Target, prebacteriocin from Lactobacillaceae: MNKSQTAVFNDIDKAYQDDEIQAIPELRDMLLGYAKQLNNNGNDDVIVAKVRSDISKYAILHQYQVPKALHDLYHDLDHKTYYGNTNVVPFIIN

Starting nanobody, numbered sequentially along the chain: QVQLVESGGGLVQAGGSLRLSCAASESLSSFNAVGWFRQAPGPEREFVATILIKIGKAYYRNSVKGRFTISRDNAKNTVYLQMNNMKPEDTAVYYCAAEPASDDSSPDSPEYWGQGTQVTVSS

A model of the two together, with the target as the first chain:
Amino acid sequence: MNKSQTAVFNDIDKAYQDDEIQAIPELRDMLLGYAKQLNNNGNDDVIVAKVRSDISKYAILHQYQVPKALHDLYHDLDHKTYYGNTNVVPFIIN
Amino acid sequence: QVQLVESGGGLVQAGGSLRLSCAASESLSSFNAVGWFRQAPGPEREFVATILIKIGKAYYRNSVKGRFTISRDNAKNTVYLQMNNMKPEDTAVYYCAAEPASDDSSPDSPEYWGQGTQVTVSS
Repeated sequence: MNKSQTAVFNDIDKAYQDDEIQAIPELRDMLLGYAKQLNNNGNDDVIVAKVRSDISKYAILHQYQVPKALHDLYHDLDHKTYYGNTNVVPFIIN
Repeated sequence: QVQLVESGGGLVQAGGSLRLSCAASESLSSFNAVGWFRQAPGPEREFVATILIKIGKAYYRNSVKGRFTISRDNAKNTVYLQMNNMKPEDTAVYYCAAEPASDDSSPDSPEYWGQGTQVTVSS
């Protein structure tokens, strides 16, 4: 497992262990599913895109009332460890 | 055909410990994840713990975190659940469950299941 995949696993693990996430089986199971997909075939770019898309869908469906840990995961995966020529600063949702 | 055989269940007093074993009929490397579910009287099996075989990371439901430890012995094709500080609410039939190492995404339930082992915690 390369260092990029390790960073993605660590971000998912942090969200998974959050007490508020654990109390919502849909979110707990969703996060475990990402960890399983990454473990099975390991493409971190595909998993990051899926995670961010799924969190966005969840947020819209719940009128942006999402656990803080899920909000943090969304921003942790905003490729803040990758600074290309076009995006160098992560955003903060208020 | 994959076979999973649980052992190690029994009766224990509250605060006690048990170790469950799940012996697989083939190499653990053929699985993406191997884990434990439990069913008390009631309609649903409850997730307890799982280990991702390739990288060795473990995931737990919150109510058992810190008390239960999942581990593996690749040489024996066996996954273990060490259960410490057991409580009456841990009383259940415990099932070993596994999913294959494949591109197939079946996240809601594992494909392979054991027959279960009874764990009873007396007060």

All structures and binding effects described here are predicted by computation, and none has been measured.

## Variant 1

The binder receives Ala33Lys + Asp103Glu, and the predicted outcome is a large decline in binding. No reliable pose emerges. In the starting design, Ala33 in CDR1 only grazes target Lys36, and Asp103 in CDR3 lightly brushes target Asn40 and Asn41. A lysine at 33 may crowd and repel Lys36, though the two replacements are not tested separately. The starting design remains the template.

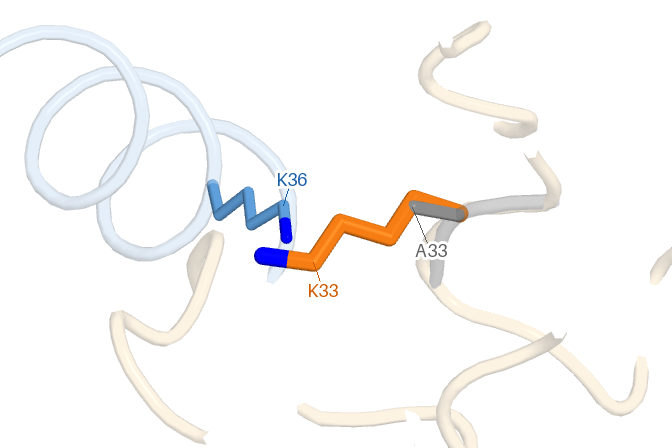
Ala33Lys laid onto the template's pose near target Lys36, with the old side chain in gray, the new one in orange and the target in blue. These views use one predicted model apiece and draw its polar contacts as dashes; the text counts only contacts that most of the models share.

## Variant 2

Here Ile55Tyr + Ser105Gly sharply lowers predicted binding. Ile55 in CDR2 rests against target Met1 and Phe9 while its backbone hydrogen-bonds to target Asn39. Ser105 in CDR3 has no lasting contact. The variant cannot be placed with confidence, perhaps because a tyrosine ring is too large for that hydrophobic spot. Neither replacement is kept.

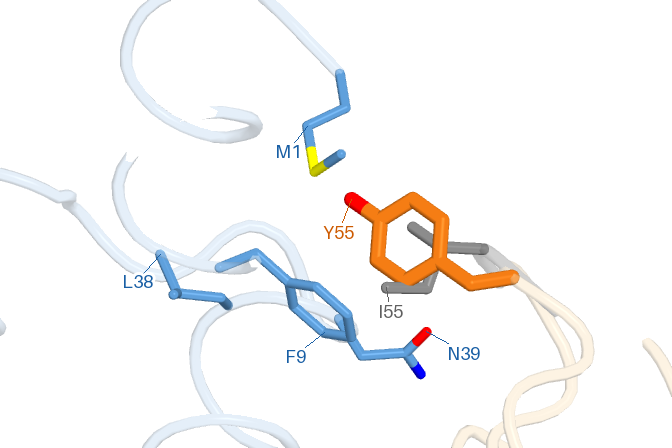
Ile55Tyr with target Met1, Phe9, Leu38 and Asn39.

## Variant 3

Variant Asn32Asp + Lys54Arg gives a large loss in predicted affinity. Asn32 in CDR1 hydrogen-bonds to the target's Lys36 backbone and to Asn39, and lies against Asn40. Lys54 in CDR2 only skims Asn39 and Asn40. Aspartate keeps asparagine's shape but cannot donate a hydrogen bond to a backbone carbonyl, which could explain why no dependable pose is found. The arginine may also contribute. The template stands.

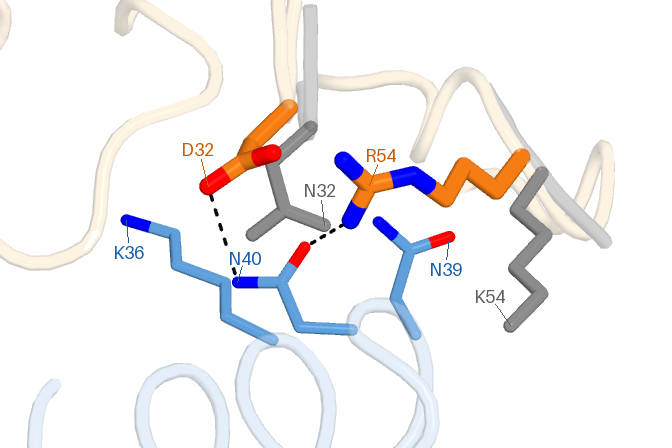
Asn32Asp and Lys54Arg with target Lys36, Asn39 and Asn40.

## Variant 4

The change is Ser105Gly + Pro110Tyr, and the predicted outcome is an improvement in binding. Neither CDR3 position previously holds a steady contact. Now Gly105 forms a backbone-to-backbone hydrogen bond with target Asn40, and Tyr110 both lies against and hydrogen-bonds to target Lys36. Binder Lys54 and Ser102 also gain hydrogen bonds, to target Asn41 and Asn40 respectively.

Glycine may let the loop settle closer, while tyrosine offers a ring for lysine's hydrocarbon stem and a hydroxyl for polar bonding. The credit belongs to the pair, which becomes the template. Since Gly105 is acceptable here, Tyr55 looks the likelier problem in variant 2.

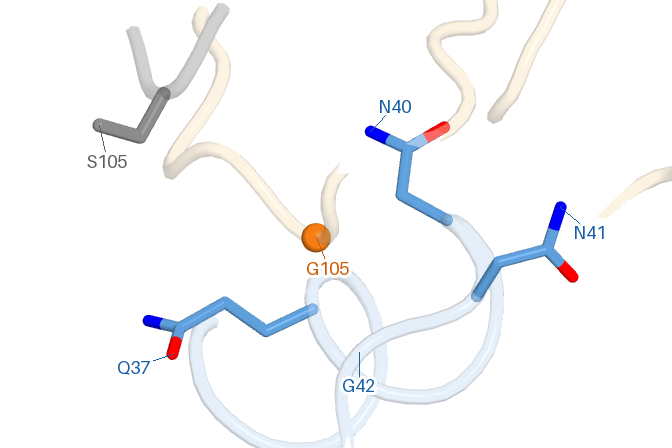
Ser105Gly near target Gln37, Asn40, Asn41 and Gly42, with the old binder laid onto the new pose.

## Variant 5

With Leu52Asn + Lys57Tyr, predicted binding falls steeply. In the template's CDR2, Leu52 sits against target Ala35 and Asn39, and Lys57 lies along target Phe9 and forms a salt bridge with Asp13. The variant puts a polar amide at a packing position and removes the bridge's positive charge. Either could account for the lack of a credible pose, and both are dropped.

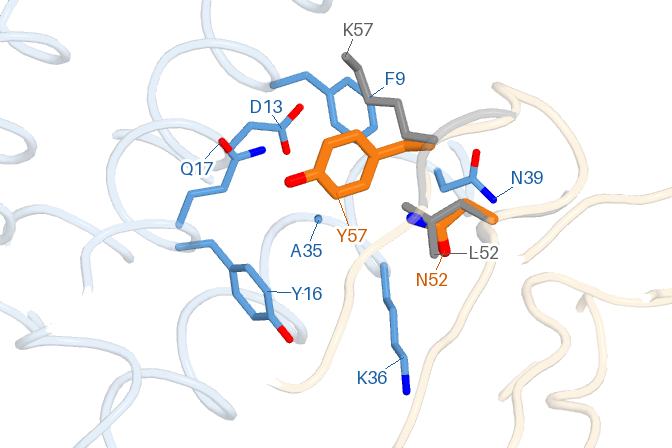
Leu52Asn and Lys57Tyr laid onto the template's pose, with target residues including Phe9, Asp13, Ala35 and Asn39.

## Variant 6

Variant Ser106Thr leaves predicted affinity about level. Ser106 in CDR3 makes only glancing contact with target Gln37 and Asn40. Thr106 hydrogen-bonds to Asn40 through its backbone, so the added methyl group appears to find no role of its own. The template keeps serine.

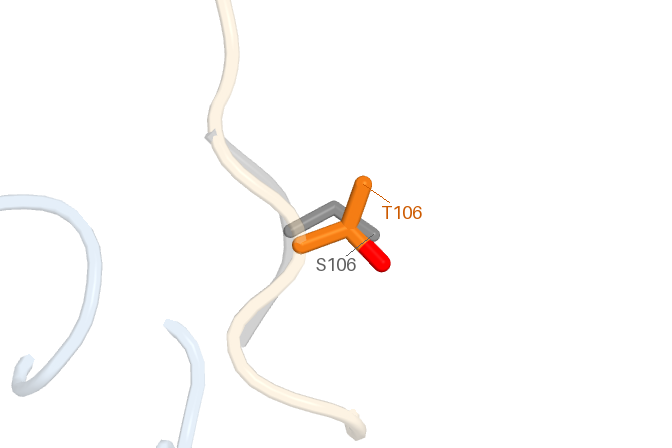
Ser106Thr, with no target residue close enough to be drawn.

## Variant 7

The binder takes Ser102Asp + Ser106Ala, and the predicted outcome is essentially no change in binding. Ser102 in CDR3 hydrogen-bonds to target Asn40 through both backbone and side chain, whereas Asp102 keeps only the backbone bond. Ala106 has no steady contact, and binder Lys57 loses its packing against target Asp13. Both serine hydroxyls seem dispensable, but the variant is not carried forward.

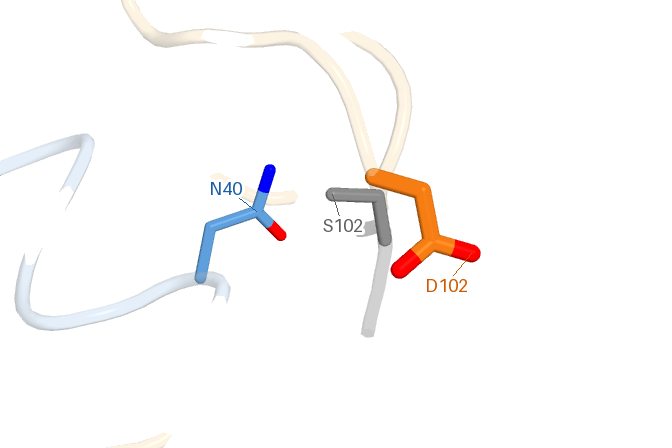
Ser102Asp beside target Asn40.

## Variant 8

Here Ile53Val + Asp108Gly raises predicted binding. Position 53 in CDR2 only brushes target Asn39 with either side chain, and position 108 in CDR3 has no lasting contact before or after. The differences appear elsewhere in the binder. The Asp103 backbone and both the backbone and side chain of Ser106 gain hydrogen bonds to target Asn40. Lys54 loses its bond to target Asn41, and Lys57 its packing against Asp13.

A more flexible CDR3 may wrap Asn40 better, but this is an inference, and Val53 could share in the gain. The pair joins the template.

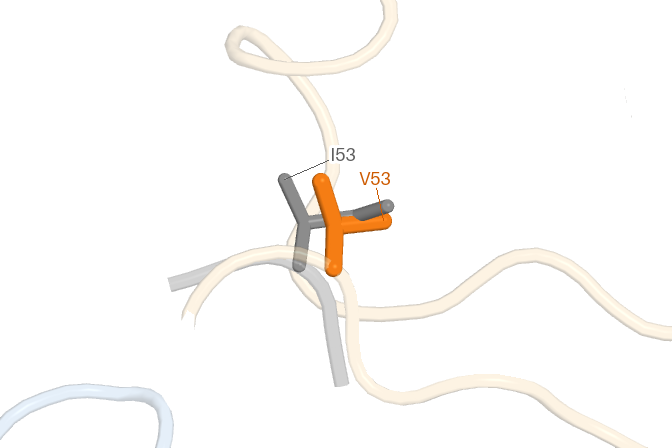
Ile53Val, with no target residue near enough to be drawn.

## Variant 9

Variant Ser102Val + Pro107Lys comes out roughly even in predicted affinity. In CDR3, Val102 keeps the backbone bond to target Asn40 and trades serine's side-chain bond for packing. Lys107 retains proline's contact with target Gln37 and also reaches Gly33. Binder Lys54 and Asn62 gain hydrogen bonds to target Asn41 and Asp19, while binder Asp103, Asp104 and Ser106 each lose one to Asn40. Gains and losses may simply cancel. The template is unchanged.

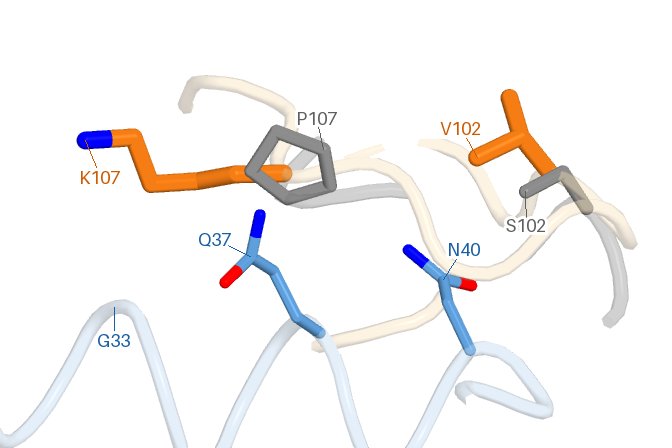
Ser102Val and Pro107Lys with target Gly33, Gln37 and Asn40.

## Variant 10

The replacements are Tyr59Ser + Glu99Gln, and the predicted outcome is a large drop in binding. Tyr59 in CDR2 hydrogen-bonds to target Asp13 and nestles against Tyr16 and Leu32. Glu99 in CDR3 forms a salt bridge with target Lys36. Serine is probably too short to stand in for the ring, and glutamine lacks the charge for the bridge. No trustworthy pose remains to show which matters more, and neither is adopted.

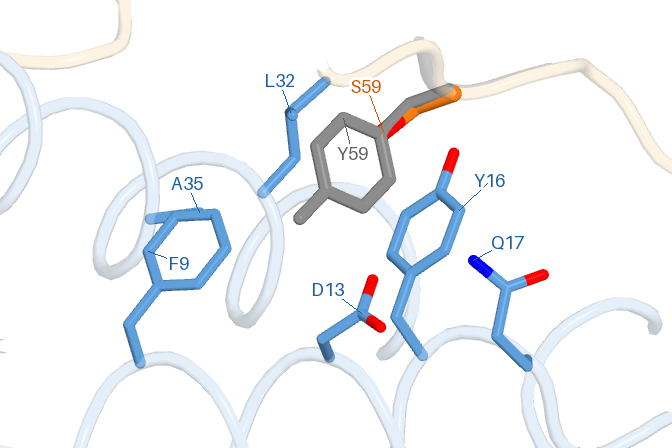
Tyr59Ser laid onto the template's pose, with target residues including Asp13, Tyr16 and Leu32.

## Variant 11

Here Asn32Leu + Ile55Met greatly weakens predicted binding, leaving the pose unresolved. Leucine cannot make the side-chain hydrogen bonds that binder Asn32 forms with the target around Lys36 and Asn39. Methionine stays hydrophobic but is longer than Ile55 and may fit poorly against target Met1 and Phe9. Both positions also feature in earlier large losses, so either could be responsible. The template is retained.

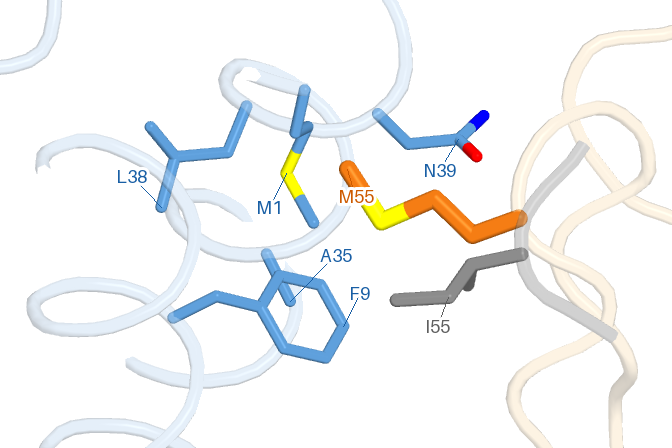
Ile55Met with target Met1, Phe9, Ala35, Leu38 and Asn39.

## Variant 12

Variant Ile55Val gives a gain in predicted affinity. Like isoleucine, valine touches target Met1 and Phe9 and keeps the backbone hydrogen bond to Asn39, so the contacts themselves do not explain the gain. Together with the tyrosine and methionine variants, the result suggests that this CDR2 site prefers a compact, branched hydrophobic side chain. Val55 enters the template.

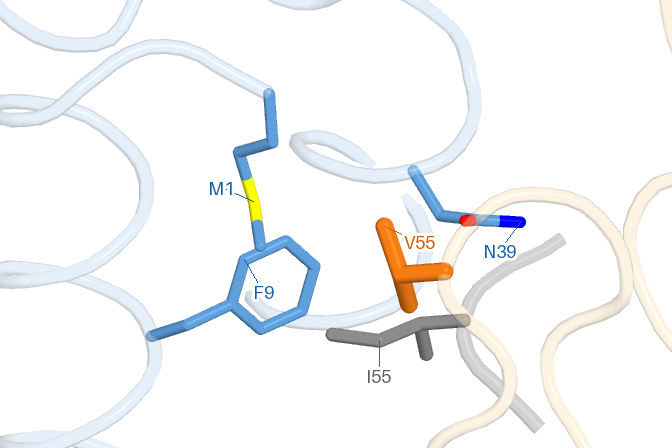
Ile55Val with target Met1, Phe9 and Asn39.

## Variant 13

The binder is given Lys57Ile + Tyr59Asp, and the predicted outcome is a severe decline in binding. In the template, both CDR2 residues engage target Asp13, Lys57 by a salt bridge and Tyr59 by a hydrogen bond. Tyr59 also covers target Tyr16, Leu32 and Ala35. The variant removes both partners of Asp13 and brings a negative charge near it, plausibly explaining why no convincing pose is found. It is set aside.

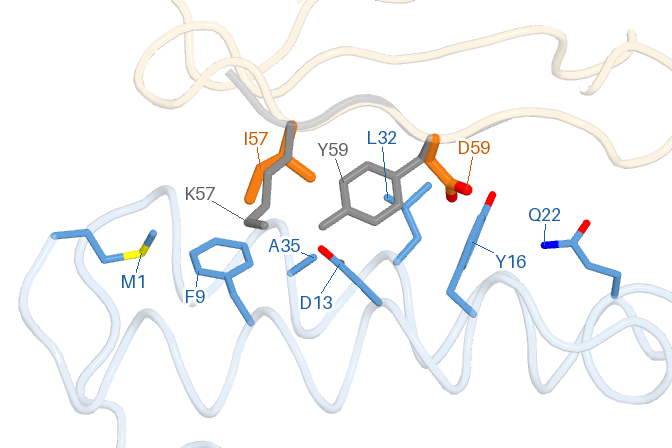
Lys57Ile and Tyr59Asp laid onto the template's pose, with target residues including Phe9, Asp13, Tyr16 and Leu32.

## Variant 14

Here Ser106Leu keeps predicted binding steady. Leucine gives up serine's side-chain hydrogen bond to target Asn40 but preserves the backbone one, and binder Asp104 gains a bond to the same residue. As with threonine and alanine, the side chain at this CDR3 position seems to matter little. Serine stays in the template.

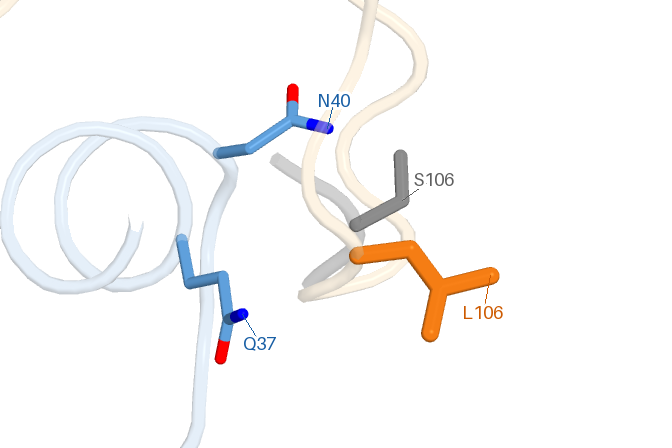
Ser106Leu with target Gln37 and Asn40.

## Variant 15

Variant Leu52Trp brings a large loss in predicted affinity. Leu52 in CDR2 fits among target Phe9, Ala35 and Asn39, while the tryptophan variant has no reliable pose. This single replacement shows that hydrophobicity alone is not enough, probably because the indole is too bulky. With the asparagine of variant 5 in mind, the site appears to suit a medium-sized nonpolar residue. The template keeps leucine.

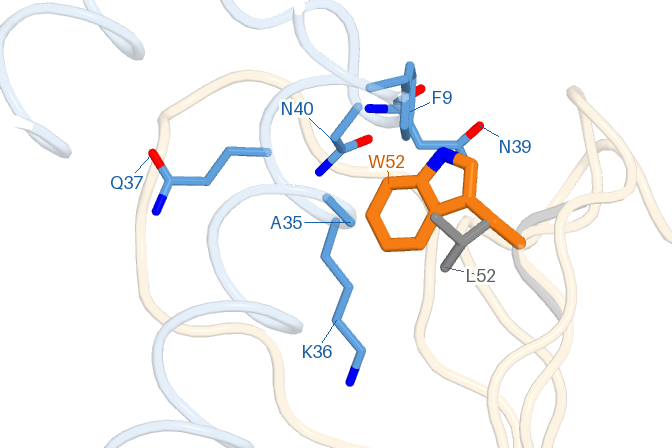
Leu52Trp laid onto the template's pose, with target residues including Phe9, Ala35, Lys36 and Asn39.

## Variant 16

The change is Tyr59Trp + Tyr110Leu, and the predicted outcome is a steep decline in binding, with no dependable pose. At 59 in CDR2, tryptophan remains aromatic but is wider and lacks the hydroxyl that suits target Asp13. At 110 in CDR3, leucine cannot reproduce tyrosine's hydrogen bond to target Lys36. The two effects cannot be separated, and both tyrosines stay.

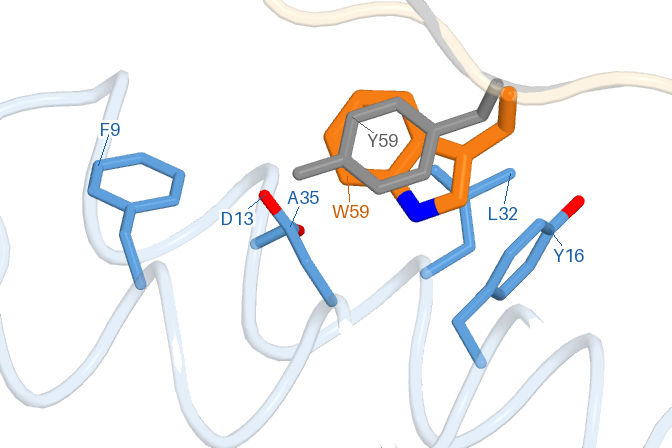
Tyr59Trp laid onto the template's pose, with target Phe9, Asp13, Tyr16, Leu32 and Ala35.

## Final design

The best design is variant 12, which carries Ile53Val + Ile55Val + Ser105Gly + Asp108Gly + Pro110Tyr. It is predicted to bind far better than the starting nanobody, with a confidently modelled interface.

Final sequence: QVQLVESGGGLVQAGGSLRLSCAASESLSSFNAVGWFRQAPGPEREFVATILVKVGKAYYRNSVKGRFTISRDNAKNTVYLQMNNMKPEDTAVYYCAAEPASDDGSPGSYEYWGQGTQVTVSS

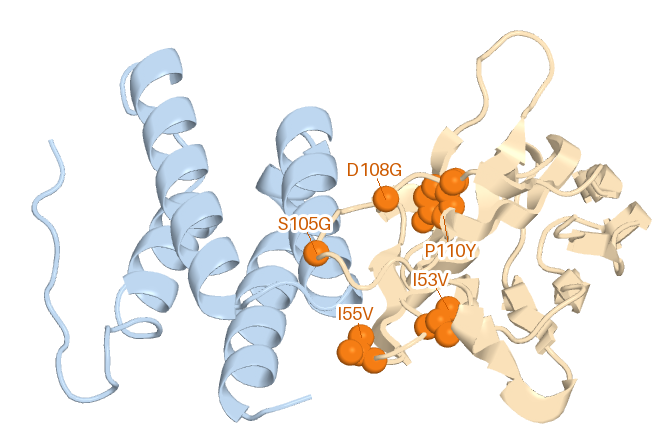
The final complex, with the target in pale blue, the binder in pale orange and the side chains that differ from the start as orange spheres.

## What the target wants

On the target's helical face, the predictions favor closely sized hydrophobic residues in CDR2: leucine at 52 against Phe9, Ala35 and Asn39, and valine at 55 against Met1 and Phe9. Binder Phe47 and Thr50 add contact with target Leu32, though neither is varied.

They also favor matched polar partners. Target Asp13 takes a positive charge from binder Lys57 and a hydrogen bond from Tyr59, whose ring covers Tyr16 and Leu32. Target Lys36 takes a negative charge from binder Glu99, plus packing and a hydrogen bond from Tyr110. Binder Asn32 supplies an amide to the stretch from Lys36 to Asn40. These five positions are only ever changed in pairs, so their individual weights are uncertain.

Target Asn40 is met largely by the CDR3 backbone from 102 to 106. Glycines at 105 and 108 each accompany a predicted gain, while the side chains at 102 and 106 tolerate variety.

The predictions argue against extra bulk at 52 or 55, lysine at 33 near target Lys36, an acid at 59 near target Asp13, and replacements that remove the Asn32 amide, either salt bridge or the tyrosines at 59 and 110.